User: What surface does this 75-residue minibinder cover on its target, a DNA-directed DNA polymerase from Pseudomonadota?

Target, possibly a single domain: METVAVIDFETTGLSPAMGDRATEVAVVIVADGKIVDRYQSLMNTGTRIPAFIEALTGISNTMISKAPPASEVMRALAEFVRDIPLVAHNASFDSKFLDAEWLRINQRRRQEFACSMLLARRIYPSAPNHKLGTLVRHLGLPSAARHHRALADAEMTAHLWVQMVSDIQQQYGLNTVPHEFLLALQKAPKTQMTSCVERAKCRLGL

Starting binder: MSDETREKVKEVIEEIYKSGQLEKFLENLKEAAFFFVAEALEQGVDDDDEGDEAIEALEKFADNVYELGMERLNQ

This is the structural model for those sequences.
């Protein structure tokens, strides 16, 4: 089992291109099917949080004004994750914010980013939907109190990830499940999963 | 975005700017884009790859319009 870093961001909105910034980051390190380390911080970017986002997330402008500078948080994050492969639930969202915030401190992401949501659509087609909370309930996984929303979501995603990699390993008869295989699997057309899996197994010697 | 589409969007932005409403329009665009994506996800539009591509395309278009509007405001 490869070690992964599960990331979750809270933000001021949808898009860095629209001037949105991160307000909270959490990272959970998963090794050998277990959570082994955690990092969490609010971050002060100087950007105001819109009222509807404050209401949705519970992160207020007062809280952010007292938080460490975003540059300091993002540098600490870079040291924490090193070169560990990344995971997020809806990784297209989190990768946009990670890349934008790291670029501000002259860091570039080198890690591949897997998406637990895209994988879940392919592996758990019978789930009611593929939102994180729905999957956690559907699979009977641990759920945490949401005092720090990013950390709670990262922990739930980590539990989902452990279960999902185990299910993938069993379903396809794999001895190992490298991150590169999972990246290929999340892009497979849902109607062609078997052929896509066989090609990926052959290419990667699995 | 094509060059032709970009120029047409700039023309609309200029008209909104002259009406004094550009800043409010851009704030509303951000909020509308956010709630549209949130509702699309709630309804399961992203449950297939084509739905994901449609959501991404809308986000990119909104991003482009927002950037052009901010460029005009900052002139």

Expert: The site spans target loops around L14, M18, N90 and H130, and helices bearing F52, L56, K96 and R121. All structures and outcomes here are computed, with no binding measurements behind them.

User: The first round tries D46W in a binder loop. What happens?

Expert: The starting binder cannot be placed reliably, so D46 has no assignable partners. The mutation is predicted to weaken binding and is dropped. The placement stays uncertain, leaving no contacts to explain why.

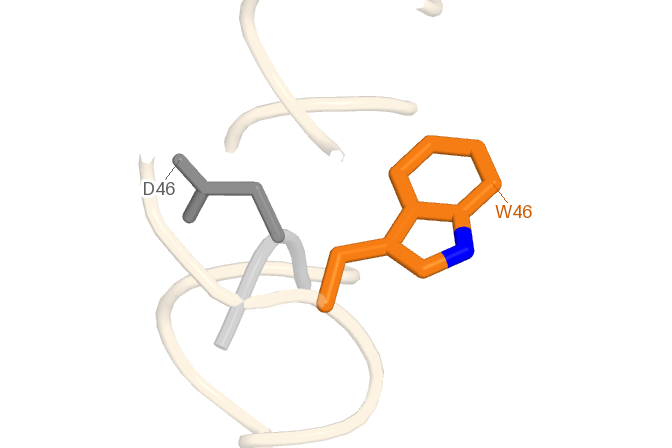
Binder D46W, with the old binder overlaid on the new pose, the old side chain gray and the new orange; target residues, otherwise blue, are too distant to draw. In every panel, a dashed line is a polar contact in that particular model; only those that persist from model to model count as bonds in the text.

User: What about L41R in helix 2?

Expert: L41's partners are equally uncertain. This variant is predicted to bind better and becomes the current lead. It adopts a credible pose, with a backbone hydrogen bond between R41 and target K131, though that bond need not depend on arginine.

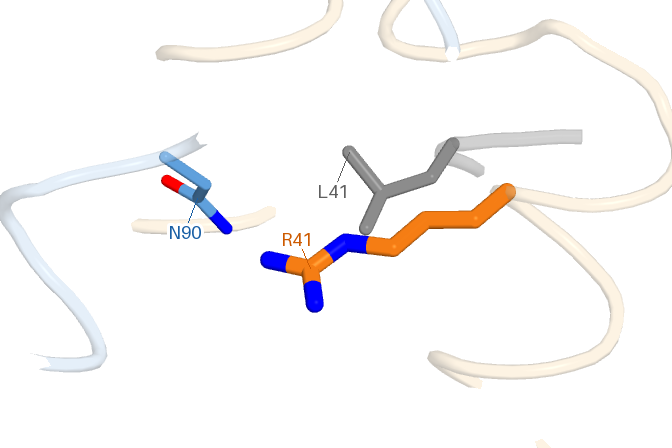
Binder L41R beside target N90.

User: And D63E in helix 3?

Expert: D63 hydrogen-bonds to target S15 and rests against A17. The modelled interaction gets stronger, so E63 stays. It keeps those contacts and adds packing against target S15 and M18 and a salt bridge to K96, probably through its longer reach.

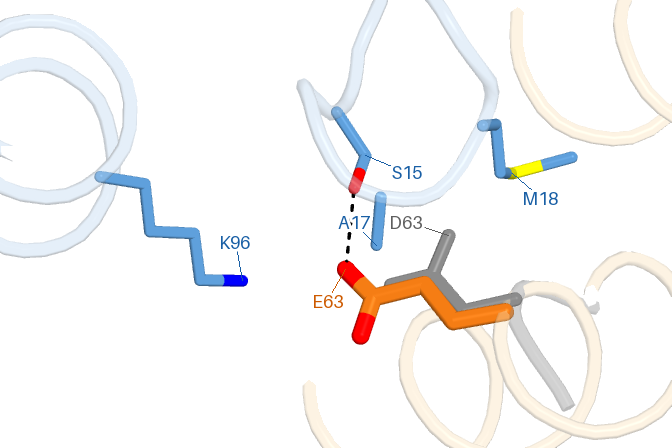
Binder D63E with target S15, A17, M18 and K96.

User: What does A38Q do in helix 2?

Expert: A38 has no consistent target partner. The mutation is predicted to be tolerated, with little change, and is not kept. Glutamine only grazes target L56, apparently too lightly to matter.

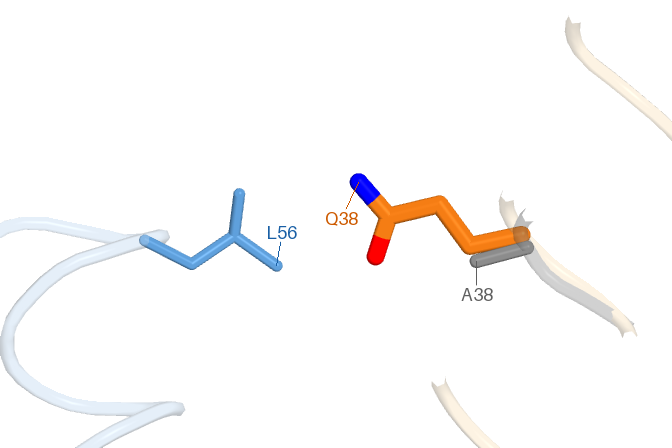
Binder A38Q beside target L56.

User: How do R41L, E59D and E63L fare together?

Expert: R41 has its backbone bond to target K131. In helix 3, E59 and E63 pair with target K96, and E63 also engages the target's S15 loop. The predicted effect is strongly negative, and the current lead stands. L41 keeps the backbone bond, D59 hardly reaches target K96, and L63 lies against target A17 and M18 without polar bonds. Binder D52 also stops packing against target R121. Lost polar contacts may contribute, but no mutation can be singled out.

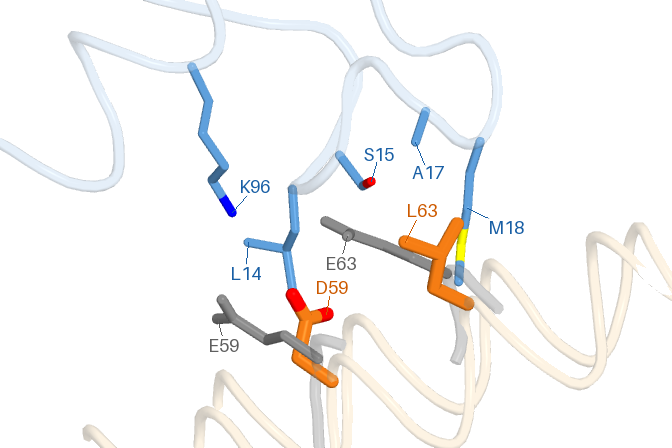
Binder E63L and E59D with target L14, S15, A17, M18 and K96.

User: What about F34Y in helix 2?

Expert: F34 nestles among target G13, L14, F52, I53 and L56. Tyrosine is predicted to weaken binding, so F34 stays. The ring keeps the same neighbours, while contacts around target R121 rearrange. The added hydroxyl may be costly to bury in this nonpolar patch.

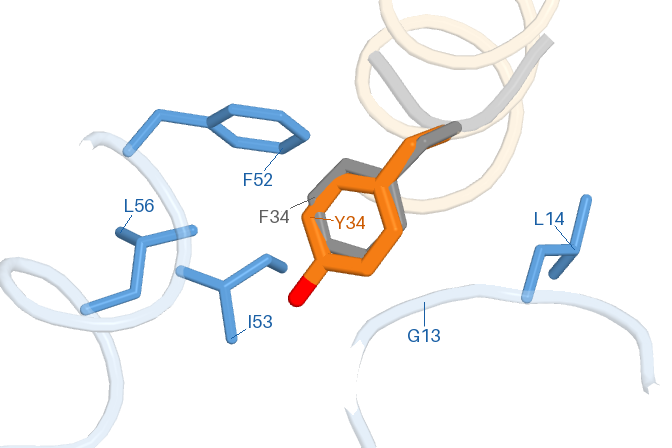
Binder F34Y among target G13, L14, F52, I53 and L56.

User: And K30E, in the same helix?

Expert: K30 lies against target M18, hydrogen-bonds to its backbone and forms a salt bridge with target D20. The variant is predicted to bind far worse and is discarded. E30 keeps only the packing and puts negative charge near target D20, probably turning attraction into repulsion.

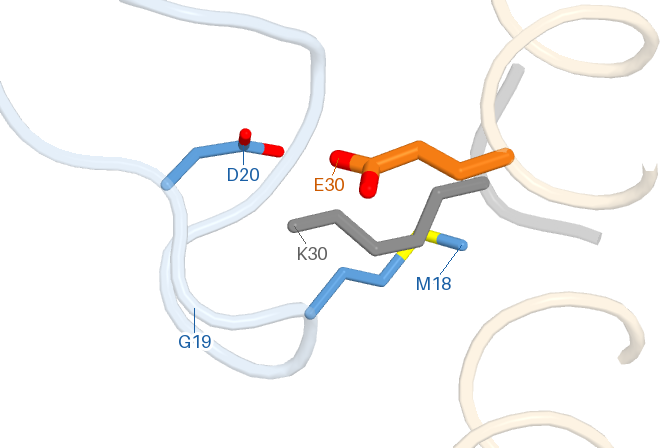
Binder K30E with target M18, G19 and D20.

User: What does E59D do alone?

Expert: E59 forms a salt bridge with target K96. The modelled interaction gets weaker, leaving the current lead in place. Aspartate still makes that bridge, so the contacts do not explain the loss.

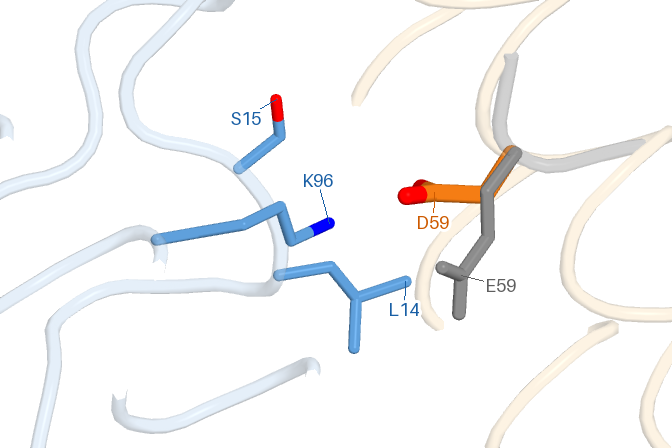
Binder E59D with target L14, S15 and K96.

User: How does a round with E67D in helix 3 go?

Expert: E67 just brushes target A17. Predicted binding is essentially unchanged, and E67 is retained. Aspartate finds no lasting partner, and binder contacts from D52 to target R121 and from E63 to target K96 drop away. Position 67 seems peripheral.

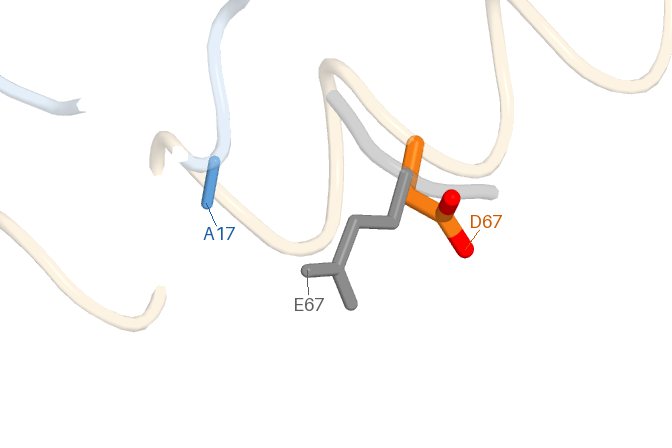
Binder E67D beside target A17.

User: What about E39A in helix 2, with D46T and D48S in the loop?

Expert: E39 has no regular partner, D46 makes a backbone hydrogen bond to target R121, and D48 skims target R121 and K190. The combination is predicted to be advantageous and becomes the current lead. A39 remains unengaged, T46 keeps the bond, and S48 grazes target R121, against which binder D52 no longer packs. Thinning out crowded negative charges might help, but the contacts offer no clear cause and no mutation is isolated.

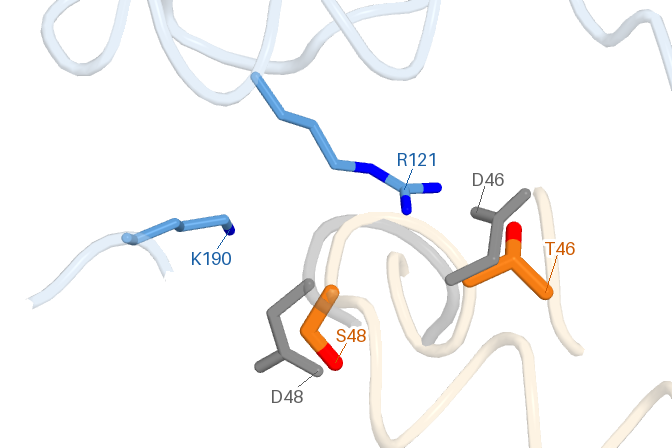
Binder D46T and D48S with target R121 and K190.

User: And E59I?

Expert: E59 still pairs with target K96. Isoleucine is predicted to strengthen binding and is carried forward. It lightly touches target L14, S15 and K96, and the bridges from binder positions 59 and 63 to K96 disappear. Meanwhile, binder D47 gains a salt bridge to target R121 and packing against H130, and the backbone bond to R121 passes from binder T46 to S48. The benefit may therefore come indirectly, through the loop.

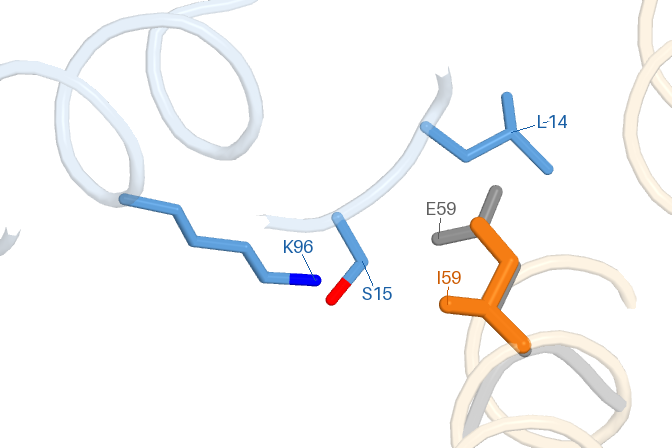
Binder E59I with target L14, S15 and K96.

User: What happens with R41M plus D52R and E56Q in helix 3?

Expert: R41 now only brushes target N90 and K131, while D52 and E56 form salt bridges with target R121 and K96, respectively. The predicted effect is negative, so none is kept. M41 grazes target N90, and Q56 target S92. R52 hydrogen-bonds to target N90 and leans on L118, but sits near the positive R121. Binder E63 regains target K96, while binder D47 and S48 lose contacts. Charge repulsion is a plausible cause, though the mutations cannot be separated.

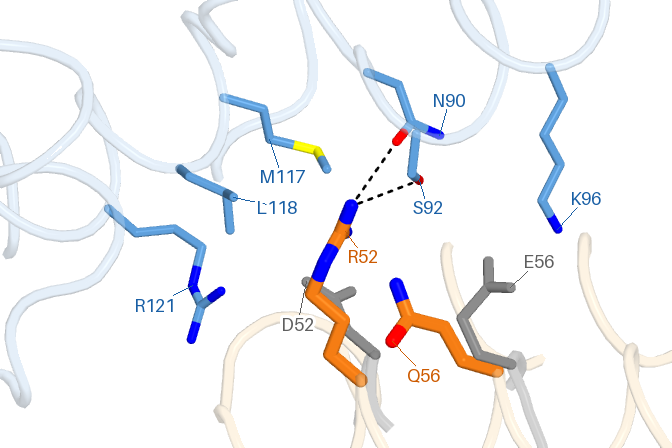
Binder D52R and E56Q with target N90, S92, K96, L118 and R121.

User: What about F34S?

Expert: F34 occupies the nonpolar patch around target L14 and F52. Serine is predicted to be severely damaging and is rejected. It touches target L14 and F52 but loses G13, I53 and L56, and salt bridges from binder E42 and D47 also go. It is probably too small and polar to replace the ring.

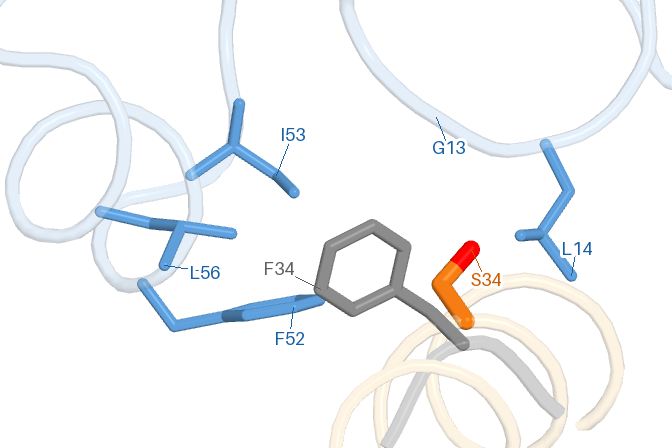
Binder F34S among target G13, L14, F52, I53 and L56.

User: How does a round combining S48D, D52Y and E53K turn out?

Expert: S48 has a backbone bond to target R121, D52 pairs with that arginine, and E53 in helix 3 has no stable target partner. The modelled interaction gets much weaker, and the current lead holds. D48 keeps the bond, Y52 rests against target M117 and L118, and K53 stays unengaged. Among other shifts, binder D47 and E56 trade salt bridges for hydrogen bonds. Poorer charge pairing with target R121 may matter, but each mutation's share is unknown.

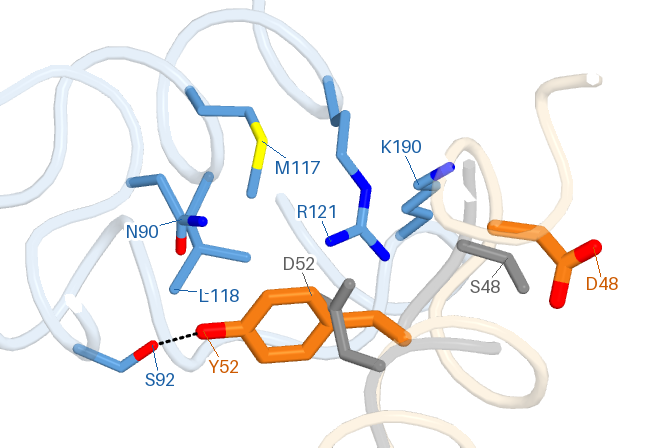
Binder D52Y and S48D with target N90, S92, M117, L118, R121 and K190.

User: And D52E by itself?

Expert: D52 has its salt bridge to target R121. The variant is predicted to bind worse, so aspartate stays. E52 keeps the bridge, but binder D47 loses its own, and the backbone bond returns from binder S48 to T46. The extra length may unsettle the neighbouring loop.

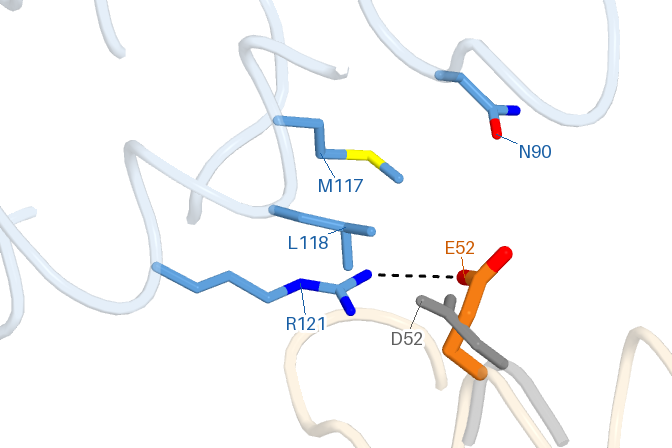
Binder D52E with target N90, M117, L118 and R121.

User: What does D47T do in that loop?

Expert: D47 pairs with target R121, lies against N129 and H130, and hydrogen-bonds to H130's side chain and backbone. The mutation is predicted to weaken binding and is left out. Threonine retains only the packing against target N129, presumably because the other contacts rely on the carboxylate.

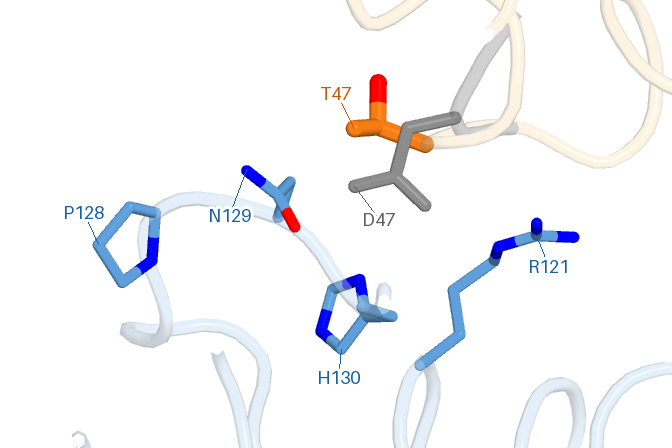
Binder D47T with target R121, P128, N129 and H130.

User: Which design comes out best overall?

Expert: The one carrying E39A, L41R, D46T, D48S, E59I and D63E, which has a confidently modelled interface and is predicted to bind far better than the start.

Its sequence: MSDETREKVKEVIEEIYKSGQLEKFLENLKEAAFFFVAAAREQGVTDSDEGDEAIEALIKFAENVYELGMERLNQ

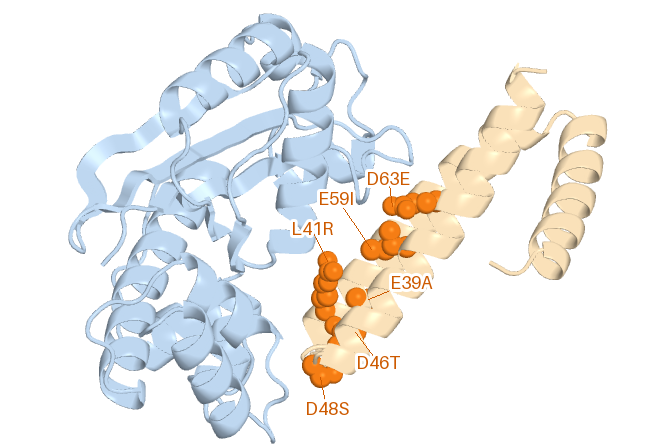
The whole final complex, with the target pale blue, the binder pale orange and side chains that differ from the start as orange spheres.

User: What does this target want from a binder?

Expert: The predictions favor phenylalanine at binder position 34, in the nonpolar patch around target L14 and F52, supported by binder E31, F35 and V37. Nearby, they favor lysine at 30 facing target D20 and glutamate at 63 reaching target S15, with binder A62 and Y66 against target M18.

Acidic side chains meet the target's basic ones: binder D47, D49 and D52 surround target R121, binder E42 pairs with target K131, and binder E56 with target K96. Arginine at binder position 41 and isoleucine at 59 are also favored, despite little direct contact.

The predictions argue against tyrosine or serine at binder position 34, negative charge at 30, and aspartate at 59, and against replacing the aspartates at 47 and 52, even with glutamate in the case of 52.